# Nanobody recognition of a bacterial acylphosphatase

Target, a bacterial acylphosphatase: MKRLEAKAFGIVQGVFYRAFARRHARTLGITGTVRNLEDGSVEVIAEGDPALLIEFLGKLKEGSFFSKVQNIQAEYKESTGGFSGFNIEG

Starting binder, a 117-residue nanobody (VHH): EVQLVESGGGLVQTGGSLRLSCTASGSISSFDQLGWYRQVPGTQYELVAGILSDGTAKYEDSVKGRFTISRDNAKNTLYLQMNSLKPEDTGMYYCAGDSVGAPGISWGQGTQVTVSS

The predicted pose of the binder on its target:
């Protein structure tokens, strides 16, 4: 189990991007959180199987209907096991 | 906190039409995007149609040409006109709103649409 910490930049707030992220994470069985940051970016913290996290990152790069993802900063770390689902937290 | 309330659902025959309404307790113009989601029991919510504050609309492929999303800021209401309804359109329909900087997505409680064959 690994931990993906990602930050998406571009037109990503106010366009249902967080709902998009939650839907795909739940489909893949990934736990974690997604939230808006004050700088206009979206933070995603995701824990799960490494192969599924790679797939999930691909979905985050595609984005929702009206989103325009310009860049994603991503880091992989050891899983904390601290999540019971995938939720929007800000 | 803006509350969203849907209405206009019901039972309709295949080929029929329904118009859903979503009324907000605050101003719908505060949302950067509004949308309609639907859920068949036991499945995840699927975005059916979205509309930006400038009126630009997009639709899920399965409803293009049959559904029209619109907004009336003066009446504080979001609409979904559903024509040529199919049994596959059956589900609970929710209006939703998102905005830059919002702590969460605003969701209504839903209105049931049932399309009989």
């Amino acid at each position: 189990m690994k931990r993906l910490e990602a930050k998406a930049f571009g037109i990503v707030q106010g366009v249902f991007y967080r709902a998009f992220a939650r839907r795909h994470a739940r489909t893949l069985g990934i736990t974690g959180t997604v939230r808006n940051l004050e700088d206009g970016s979206v933070e995603v913290i995701a824990e799960g199987d490494p192969a599924l996290l790679i797939e999930f990152l691909g979905k985050l790069k595609e984005g929702s209907f009206f989103s325009k993802v310009q860049n994603i900063q991503a880091e992989y770390k050891e899983s904390t096991g601290g999540f019971s689902g995938f939720n929007i937290e800000g | 906190e803006v509350q969203l309330v849907e209405s206009g659902g019901g039972l309709v025959q295949t080929g029929g039409s329904l118009r859903l309404s979503c009324t907000a307790s605050g101003s719908i113009s505060s949302f950067d995007q509004l949308g309609w989601y639907r859920q068949v029991p036991g499945t995840q919510y699927e975005l059916v149609a979205g509309i930006l504050s400038d009126g630009t609309a997009k639709y899920e492929d399965s409803v293009k040409g049959r559904f029209t999303i619109s907004r009336d800021n003066a009446k504080n209401t979001l609409y979904l006109q559903m024509n040529s309804l199919k049994p596959e359109d059956t589900g609970m329909y929710y209006c939703a709103g998102d905005s830059v900087g919002a702590p969460g997505i605003s969701w209504g409680q839903g209105t049931q649409v049932t399309v009989s064959s």

Residues are numbered sequentially along each chain, not by an antibody scheme. All structures and outcomes were computed, and none was checked by experiment.

The site comprised the target's Gln13–Phe16 loop, the following helix from Tyr17 to Thr27, a loop bearing Phe65 and Phe66, and Asn36, Ile88 and Gly90. The nanobody's CDR1 and CDR3 met the first loop, CDR2 lay against Phe65 and Phe66, and framework residues reached the helix and the phenylalanines. Each design was made from, and compared with, the best sequence up to that point, called the parent sequence.

## D98P

The CDR3 mutation D98P caused a large predicted loss. In the parent sequence, Asp98 lay against the target's Gly14 and Phe16, hydrogen-bonded to the backbone of Val15 and Phe16, and formed a salt bridge with Arg18. A carboxylate suits such a site, where backbone NH groups lie beside a positive charge. Proline offers neither the charge nor side-chain hydrogen bonds, which probably explains why no reliable complex was modelled.

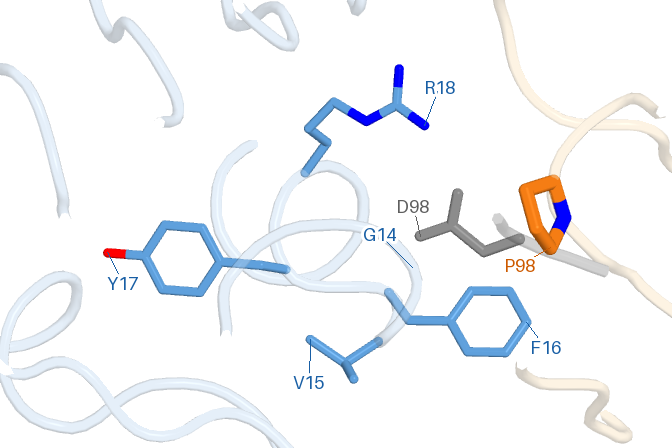
D98P laid onto the parent pose near target residues Gly14–Arg18, with the old side chain gray, the new one orange and the target blue. Throughout, dashed lines are the polar contacts of just the one model drawn; the text goes by what most predictions agree on, which may be fewer bonds.

## G97K, D98N and P103L

Together, G97K, D98N and P103L in CDR3 gave a large predicted loss and no dependable pose. Gly97 had grazed the target's Phe16, and Pro103 had shared a backbone hydrogen bond with its Gly90. Asparagine keeps the shape of Asp98 but cannot form the salt bridge, while lysine adds bulk and positive charge next door. The individual effects could not be separated.

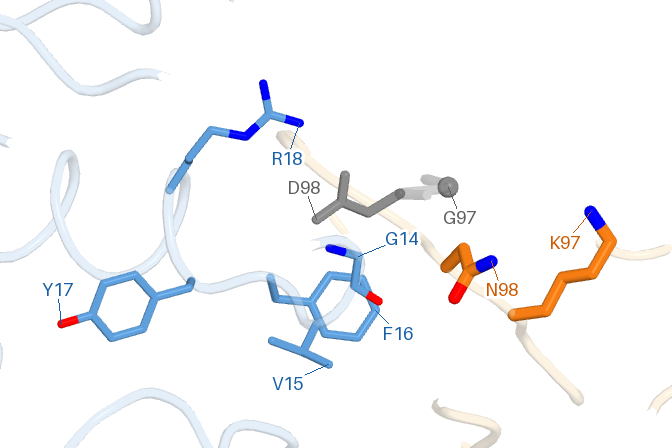
D98N and G97K beside target residues Gly14–Arg18.

## L34Y

A predicted loss followed L34Y in CDR1. Leu34 had only brushed the target's Phe16, yet the tyrosine variant could not be placed with confidence. So light a contact explained little, although the larger ring may have disturbed the nanobody's own packing.

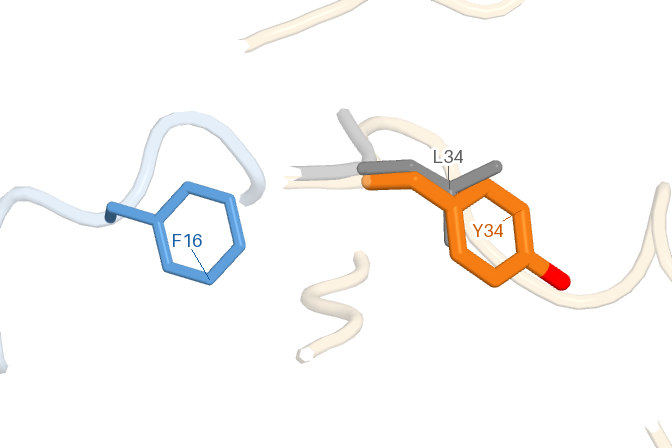
L34Y near the target's Phe16.

## D32Q, A96L and G97N

Combining D32Q in CDR1 with A96L and G97N in CDR3 produced a large predicted loss. Asp32 had rested against the target's Gly14, while Ala96 met Phe16 and Gly97 lay at its edge. All three replacements were larger, so crowding was a plausible reason that no trustworthy pose emerged, but no single mutation could be blamed.

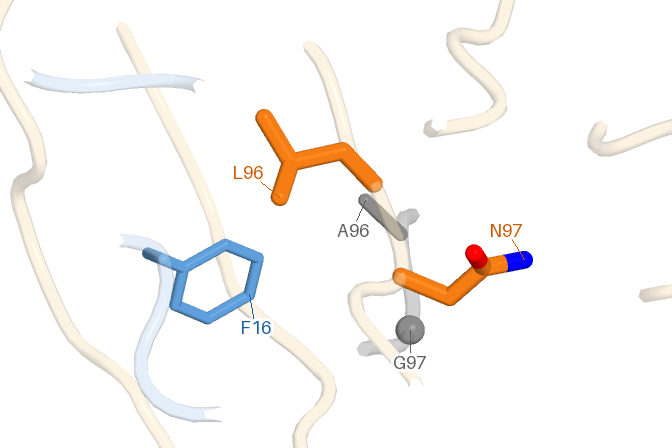
A96L and G97N beside the target's Phe16.

## S99N

S99N in CDR3 registered a predicted loss. Ser99 had made only glancing contact with the target's Gly14, Arg18 and Asn36, and with asparagine the binding mode became uncertain. The contacts offered no clear cause.

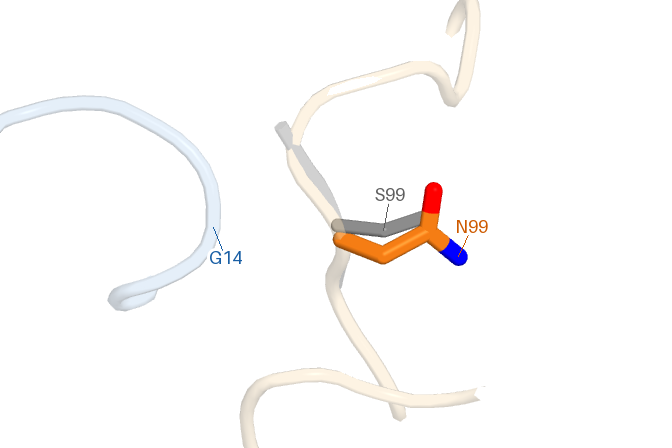
S99N near the target's Gly14.

## V100P and G104P

The CDR3 pair V100P and G104P brought a predicted gain. Val100 had touched the target's Gln13, and Pro100 reached Gly14 as well. Gly104 had skimmed Arg18, whereas Pro104 made no lasting contact.

Elsewhere, the nanobody's Gly101 gained a backbone hydrogen bond to the target's Asn36, and Ile105 settled against Arg18. In exchange, Ala102 gave up its backbone hydrogen bonds to Arg18 and Asn36, and Glu46 lost its salt bridge to the target's Arg23. Proline restricts the backbone, so the pair may have steadied a well-fitting loop shape. Neither was tested alone, and both entered the parent sequence.

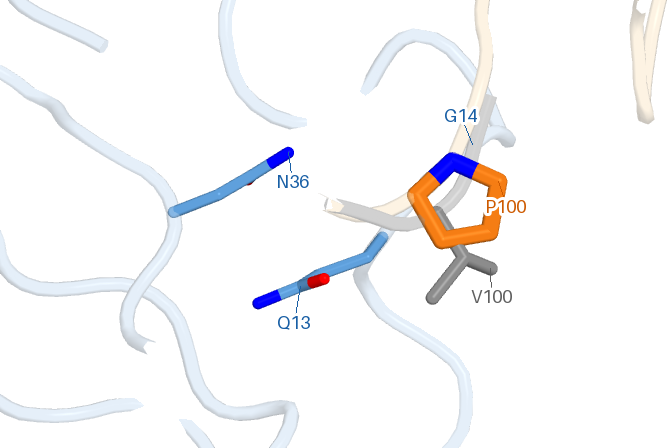
V100P with the target's Gln13, Gly14 and Asn36.

## L52F

With L52F in CDR2, the predicted loss was large. Leu52 had nestled against the target's Phe66, and the variant had no convincing pose. Aromatic rings often pair well, but a rigid phenyl group may not have fitted the space filled by the smaller, branched leucine.

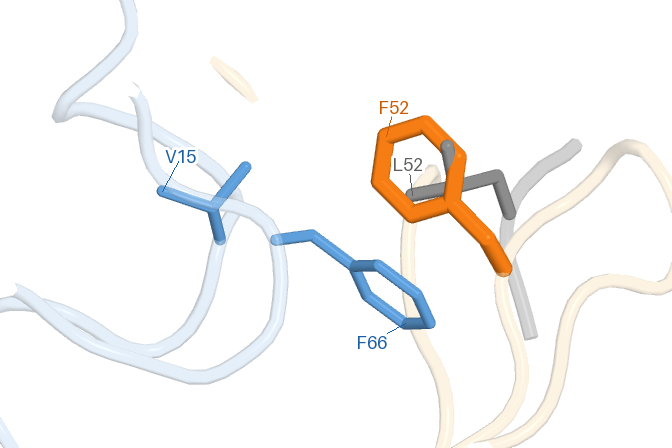
L52F near the target's Val15 and Phe66.

## T56Y, D98L and G101N

T56Y in CDR2, made with D98L and G101N in CDR3, led to a large predicted loss and an unresolved complex. Thr56 had only skirted the target's Phe66, but Gly101 had hydrogen-bonded through its backbone to Gln13 and Asn36. Leucine could not reproduce the polar contacts of Asp98. That made it a likely contributor, although this design did not isolate it.

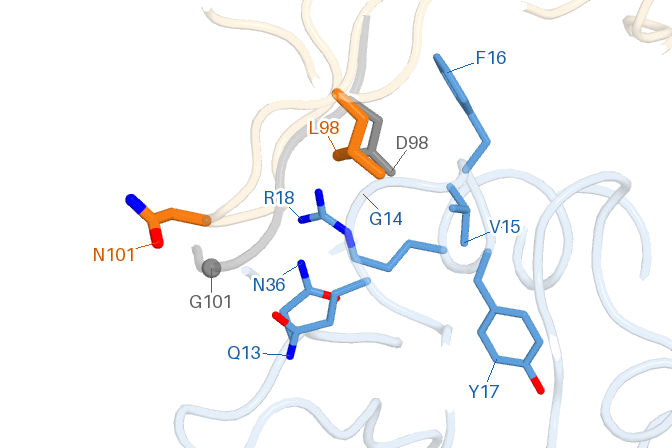
D98L and G101N laid onto the parent pose, with target residues Gln13–Arg18 and Asn36.

## D98P with Pro100 and Pro104

Introduced into the proline-bearing parent sequence, D98P again meant a large predicted loss. Asp98 had kept its hydrogen bonds to the target's Val15 and Phe16 and its salt bridge to Arg18, and without it no reliable pose was found. The altered CDR3 appeared to depend on this anchor just as the original had.

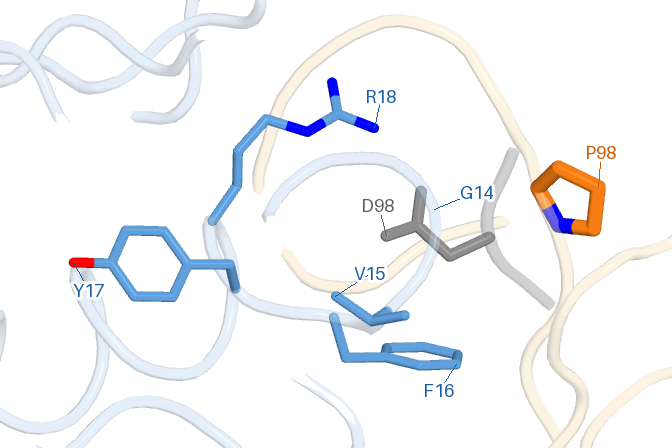
D98P laid onto the parent pose beside target residues Gly14–Arg18.

## Q33V

Q33V in CDR1 yielded a predicted gain. Valine kept the same target partners as glutamine, namely Val15, Phe16 and Phe66, and the nanobody's Leu47 now reached Phe16 too. These partners all have nonpolar side chains, so a compact hydrocarbon probably suited them better than a flexible amide that sheds water on burial. Val33 was carried forward.

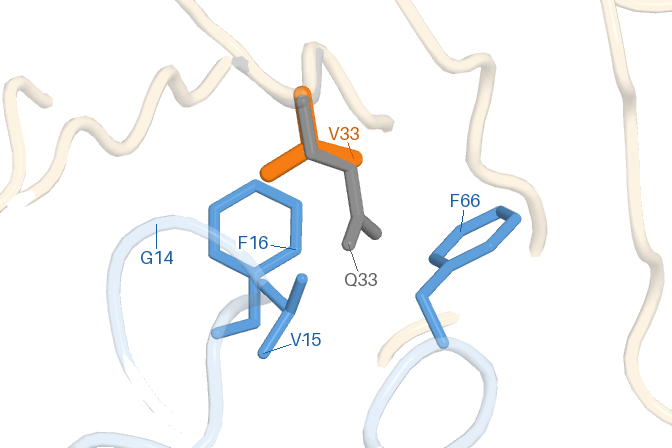
Q33V among the target's Gly14, Val15, Phe16 and Phe66.

## D32S

For D32S, also in CDR1, the outcome was a predicted gain. Aspartate had simply leaned on the target's Gly14, whereas serine hydrogen-bonded to that residue's backbone. Glycine leaves its main chain accessible, and a short hydroxyl, able to donate as well as accept a hydrogen bond, was likely the better match. Ser32 joined the parent sequence.

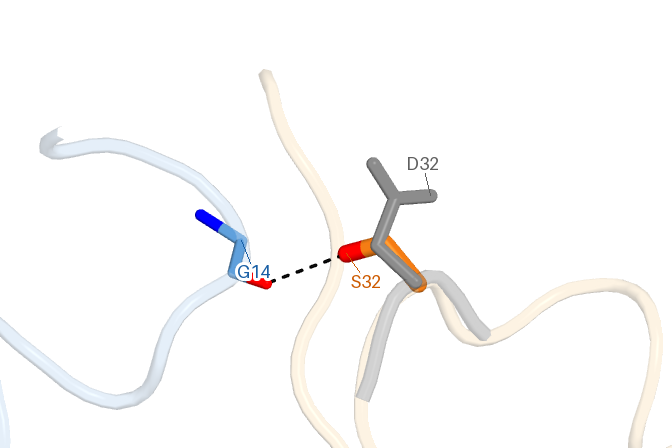
D32S beside the target's Gly14.

## G101D

The CDR3 mutation G101D resulted in a predicted loss. The backbone of Gly101 had hydrogen-bonded to the target's Gln13 and Asn36, but Asp101 held no consistent contact. A new backbone bond from the nanobody's Pro100 to Asn36 did not make up the difference. Glycine may have allowed a close approach or a turn that a side chain hindered.

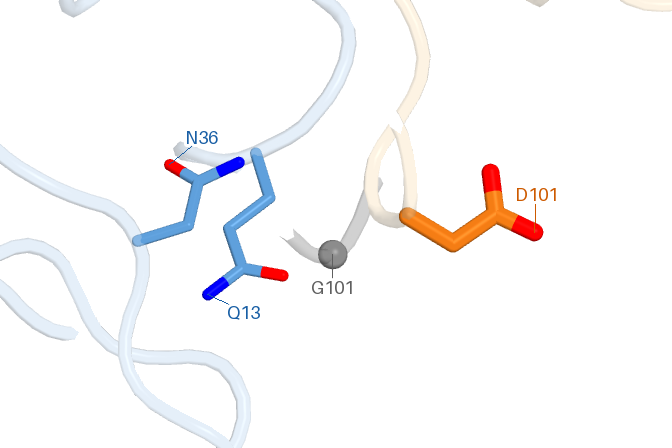
G101D with the target's Gln13 and Asn36.

## D54S, A102S and P103A

A predicted gain came from D54S in CDR2 combined with A102S and P103A in CDR3. Position 54 stayed clear of the target with either residue. Ala102 had lightly touched the target's Arg18 and Gly90, and Ser102 sat more firmly against Gly90. Ala103 kept the backbone hydrogen bond to Arg18 that Pro103 had by then acquired. A closer fit at Gly90 may have helped, but the credit could not be divided, and all three mutations were retained.

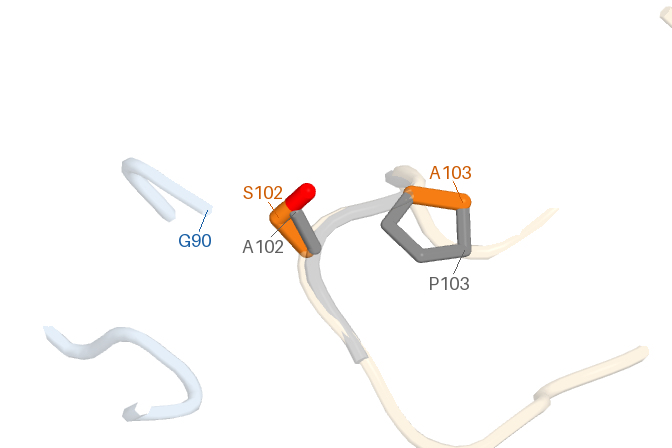
A102S and P103A near the target's Gly90.

## D98L

On its own, D98L incurred a large predicted loss. Leucine is close to aspartate in shape, but it could neither bond to the backbone of the target's Val15 and Phe16 nor pair with Arg18, and no credible pose remained. Since leucine lacks proline's backbone constraint, the result pointed to the missing carboxylate as the common cause at this position.

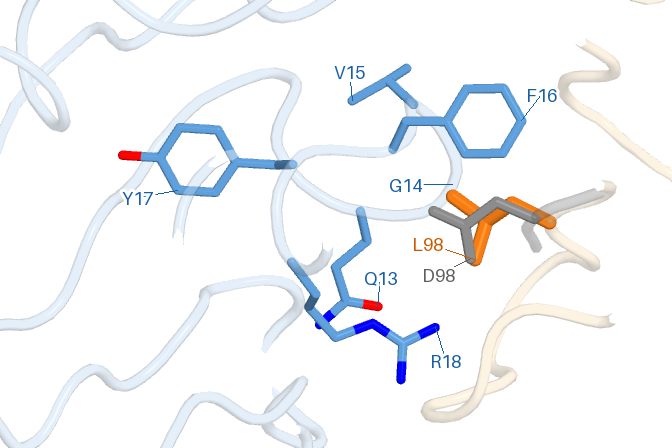
D98L laid onto the parent pose beside target residues Gln13–Arg18.

## S99Q

S99Q in CDR3 left the prediction essentially unchanged, and the parent sequence stood. Like serine, glutamine only brushed the target's Gly14, Arg18 and Asn36. Size alone therefore seemed a poor explanation for the earlier loss with the shorter asparagine, although that design had a different parent.

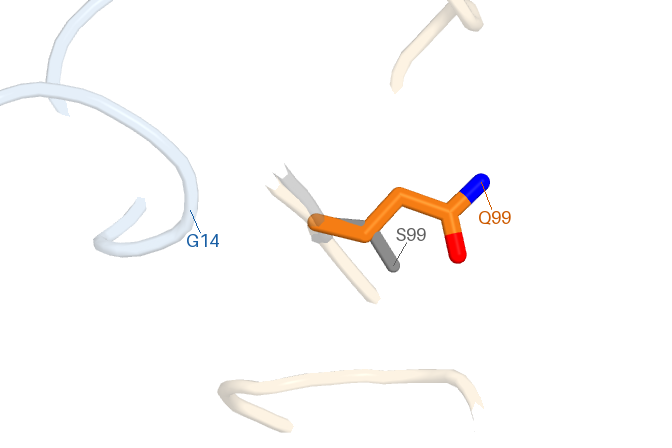
S99Q near the target's Gly14.

## T56V

Neither a predicted gain nor a loss came of T56V in CDR2. Valine, similar in shape to threonine, kept the same marginal contact with the target's Phe66, suggesting that the hydroxyl mattered little. A backbone hydrogen bond appeared between the nanobody's Tyr45 and the target's Arg23, without evident benefit. Thr56 was kept.

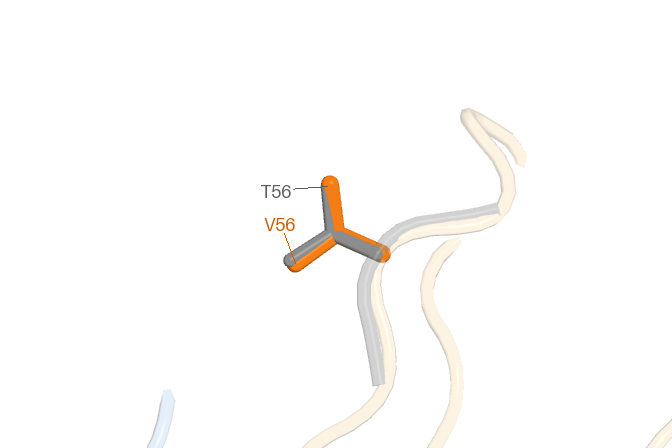
T56V, with no target residue close enough to be drawn.

## G50L and I105M

Pairing G50L in CDR2 with I105M in CDR3 caused a large predicted loss, with no settled pose. Gly50 had lain at the fringe of the target's Phe66, and Ile105 had fitted against Phe16, Arg18 and Ala19. Leucine may have crowded the first site, or flexible methionine may have filled the second less well. The design could not distinguish these possibilities.

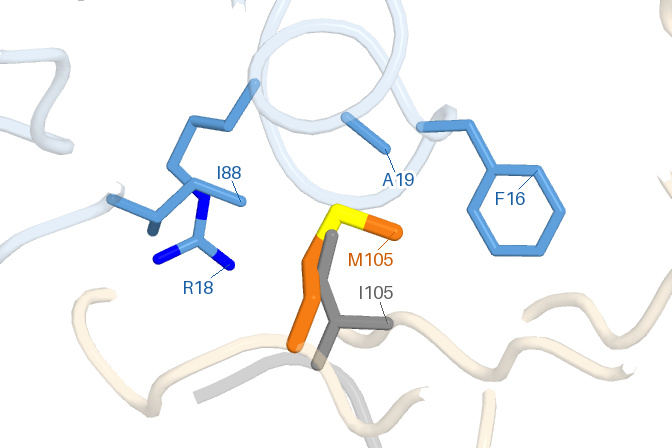
I105M with the target's Phe16, Arg18, Ala19 and Ile88.

## Y59R

The prediction for Y59R in CDR2 was about level with the parent sequence. Tyrosine and arginine both made only faint contact with the target's Phe65. Tolerance of so different a side chain suggested a peripheral position, and the mutation was not adopted.

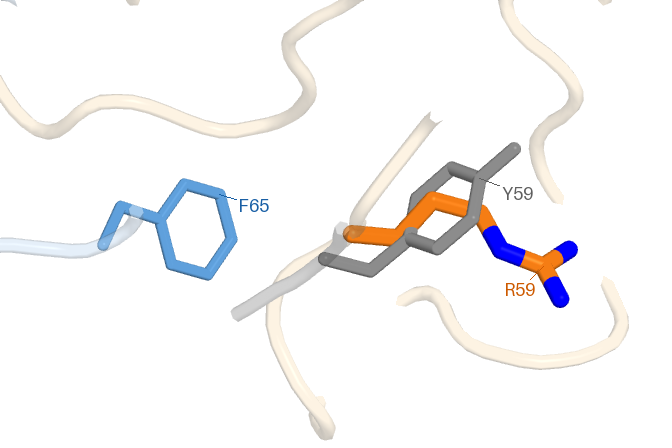
Y59R near the target's Phe65.

## The resulting nanobody

The best design carried D32S, Q33V, D54S, V100P, A102S, P103A and G104P. It showed a large predicted gain over the starting nanobody, and its interface was modelled with confidence.

Final sequence: EVQLVESGGGLVQTGGSLRLSCTASGSISSFSVLGWYRQVPGTQYELVAGILSSGTAKYEDSVKGRFTISRDNAKNTLYLQMNSLKPEDTGMYYCAGDSPGSAPISWGQGTQVTVSS

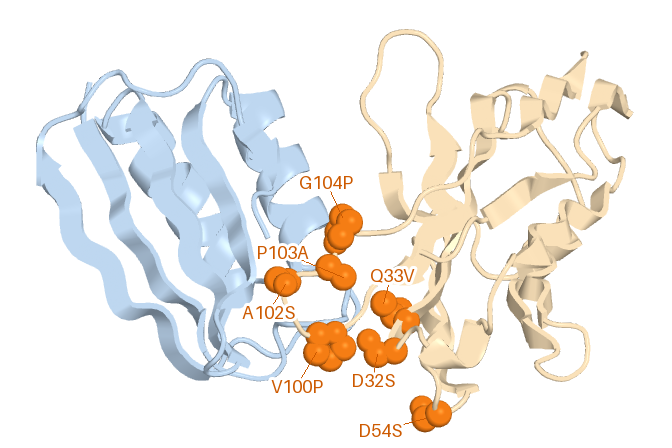
The final complex, with the target pale blue, the nanobody pale orange and the side chains that differ from the start as orange spheres.

## What the target wants from a binder

Above all, the predictions favored aspartate at nanobody position 98, facing the target's Val15–Phe16 backbone and Arg18. Around it, they favored a small hydroxyl at 32 for the target's Gly14, and glycine at 101 for backbone bonds to Gln13 and Asn36. Prolines at 100 and 104 were favored as a pair, and Ser54, Ser102 and Ala103 as a group.

The target's Val15, Phe16, Phe65 and Phe66 formed a nonpolar surface on which the predictions preferred compact aliphatic side chains, with valine at nanobody position 33 and leucine at 52. The nanobody's Ala96 and Ile105 also met Phe16, but were changed only in combinations. Its Tyr37, Leu47 and Lys58 completed this surface, while Gln44 and Glu46 bound the target's helix, the latter regaining its salt bridge to Arg23. These five were never varied, so their importance remained untested.

The predictions argued against removing the carboxylate at 98, placing aspartate at 101 or asparagine at 99, and substituting aromatic rings for the leucines at 34 and 52. Combinations that enlarged Gly50, Ala96 or Gly97 also fared poorly, though the cause was not isolated. Valine at 56, arginine at 59 and glutamine at 99 were tolerated but offered no predicted gain.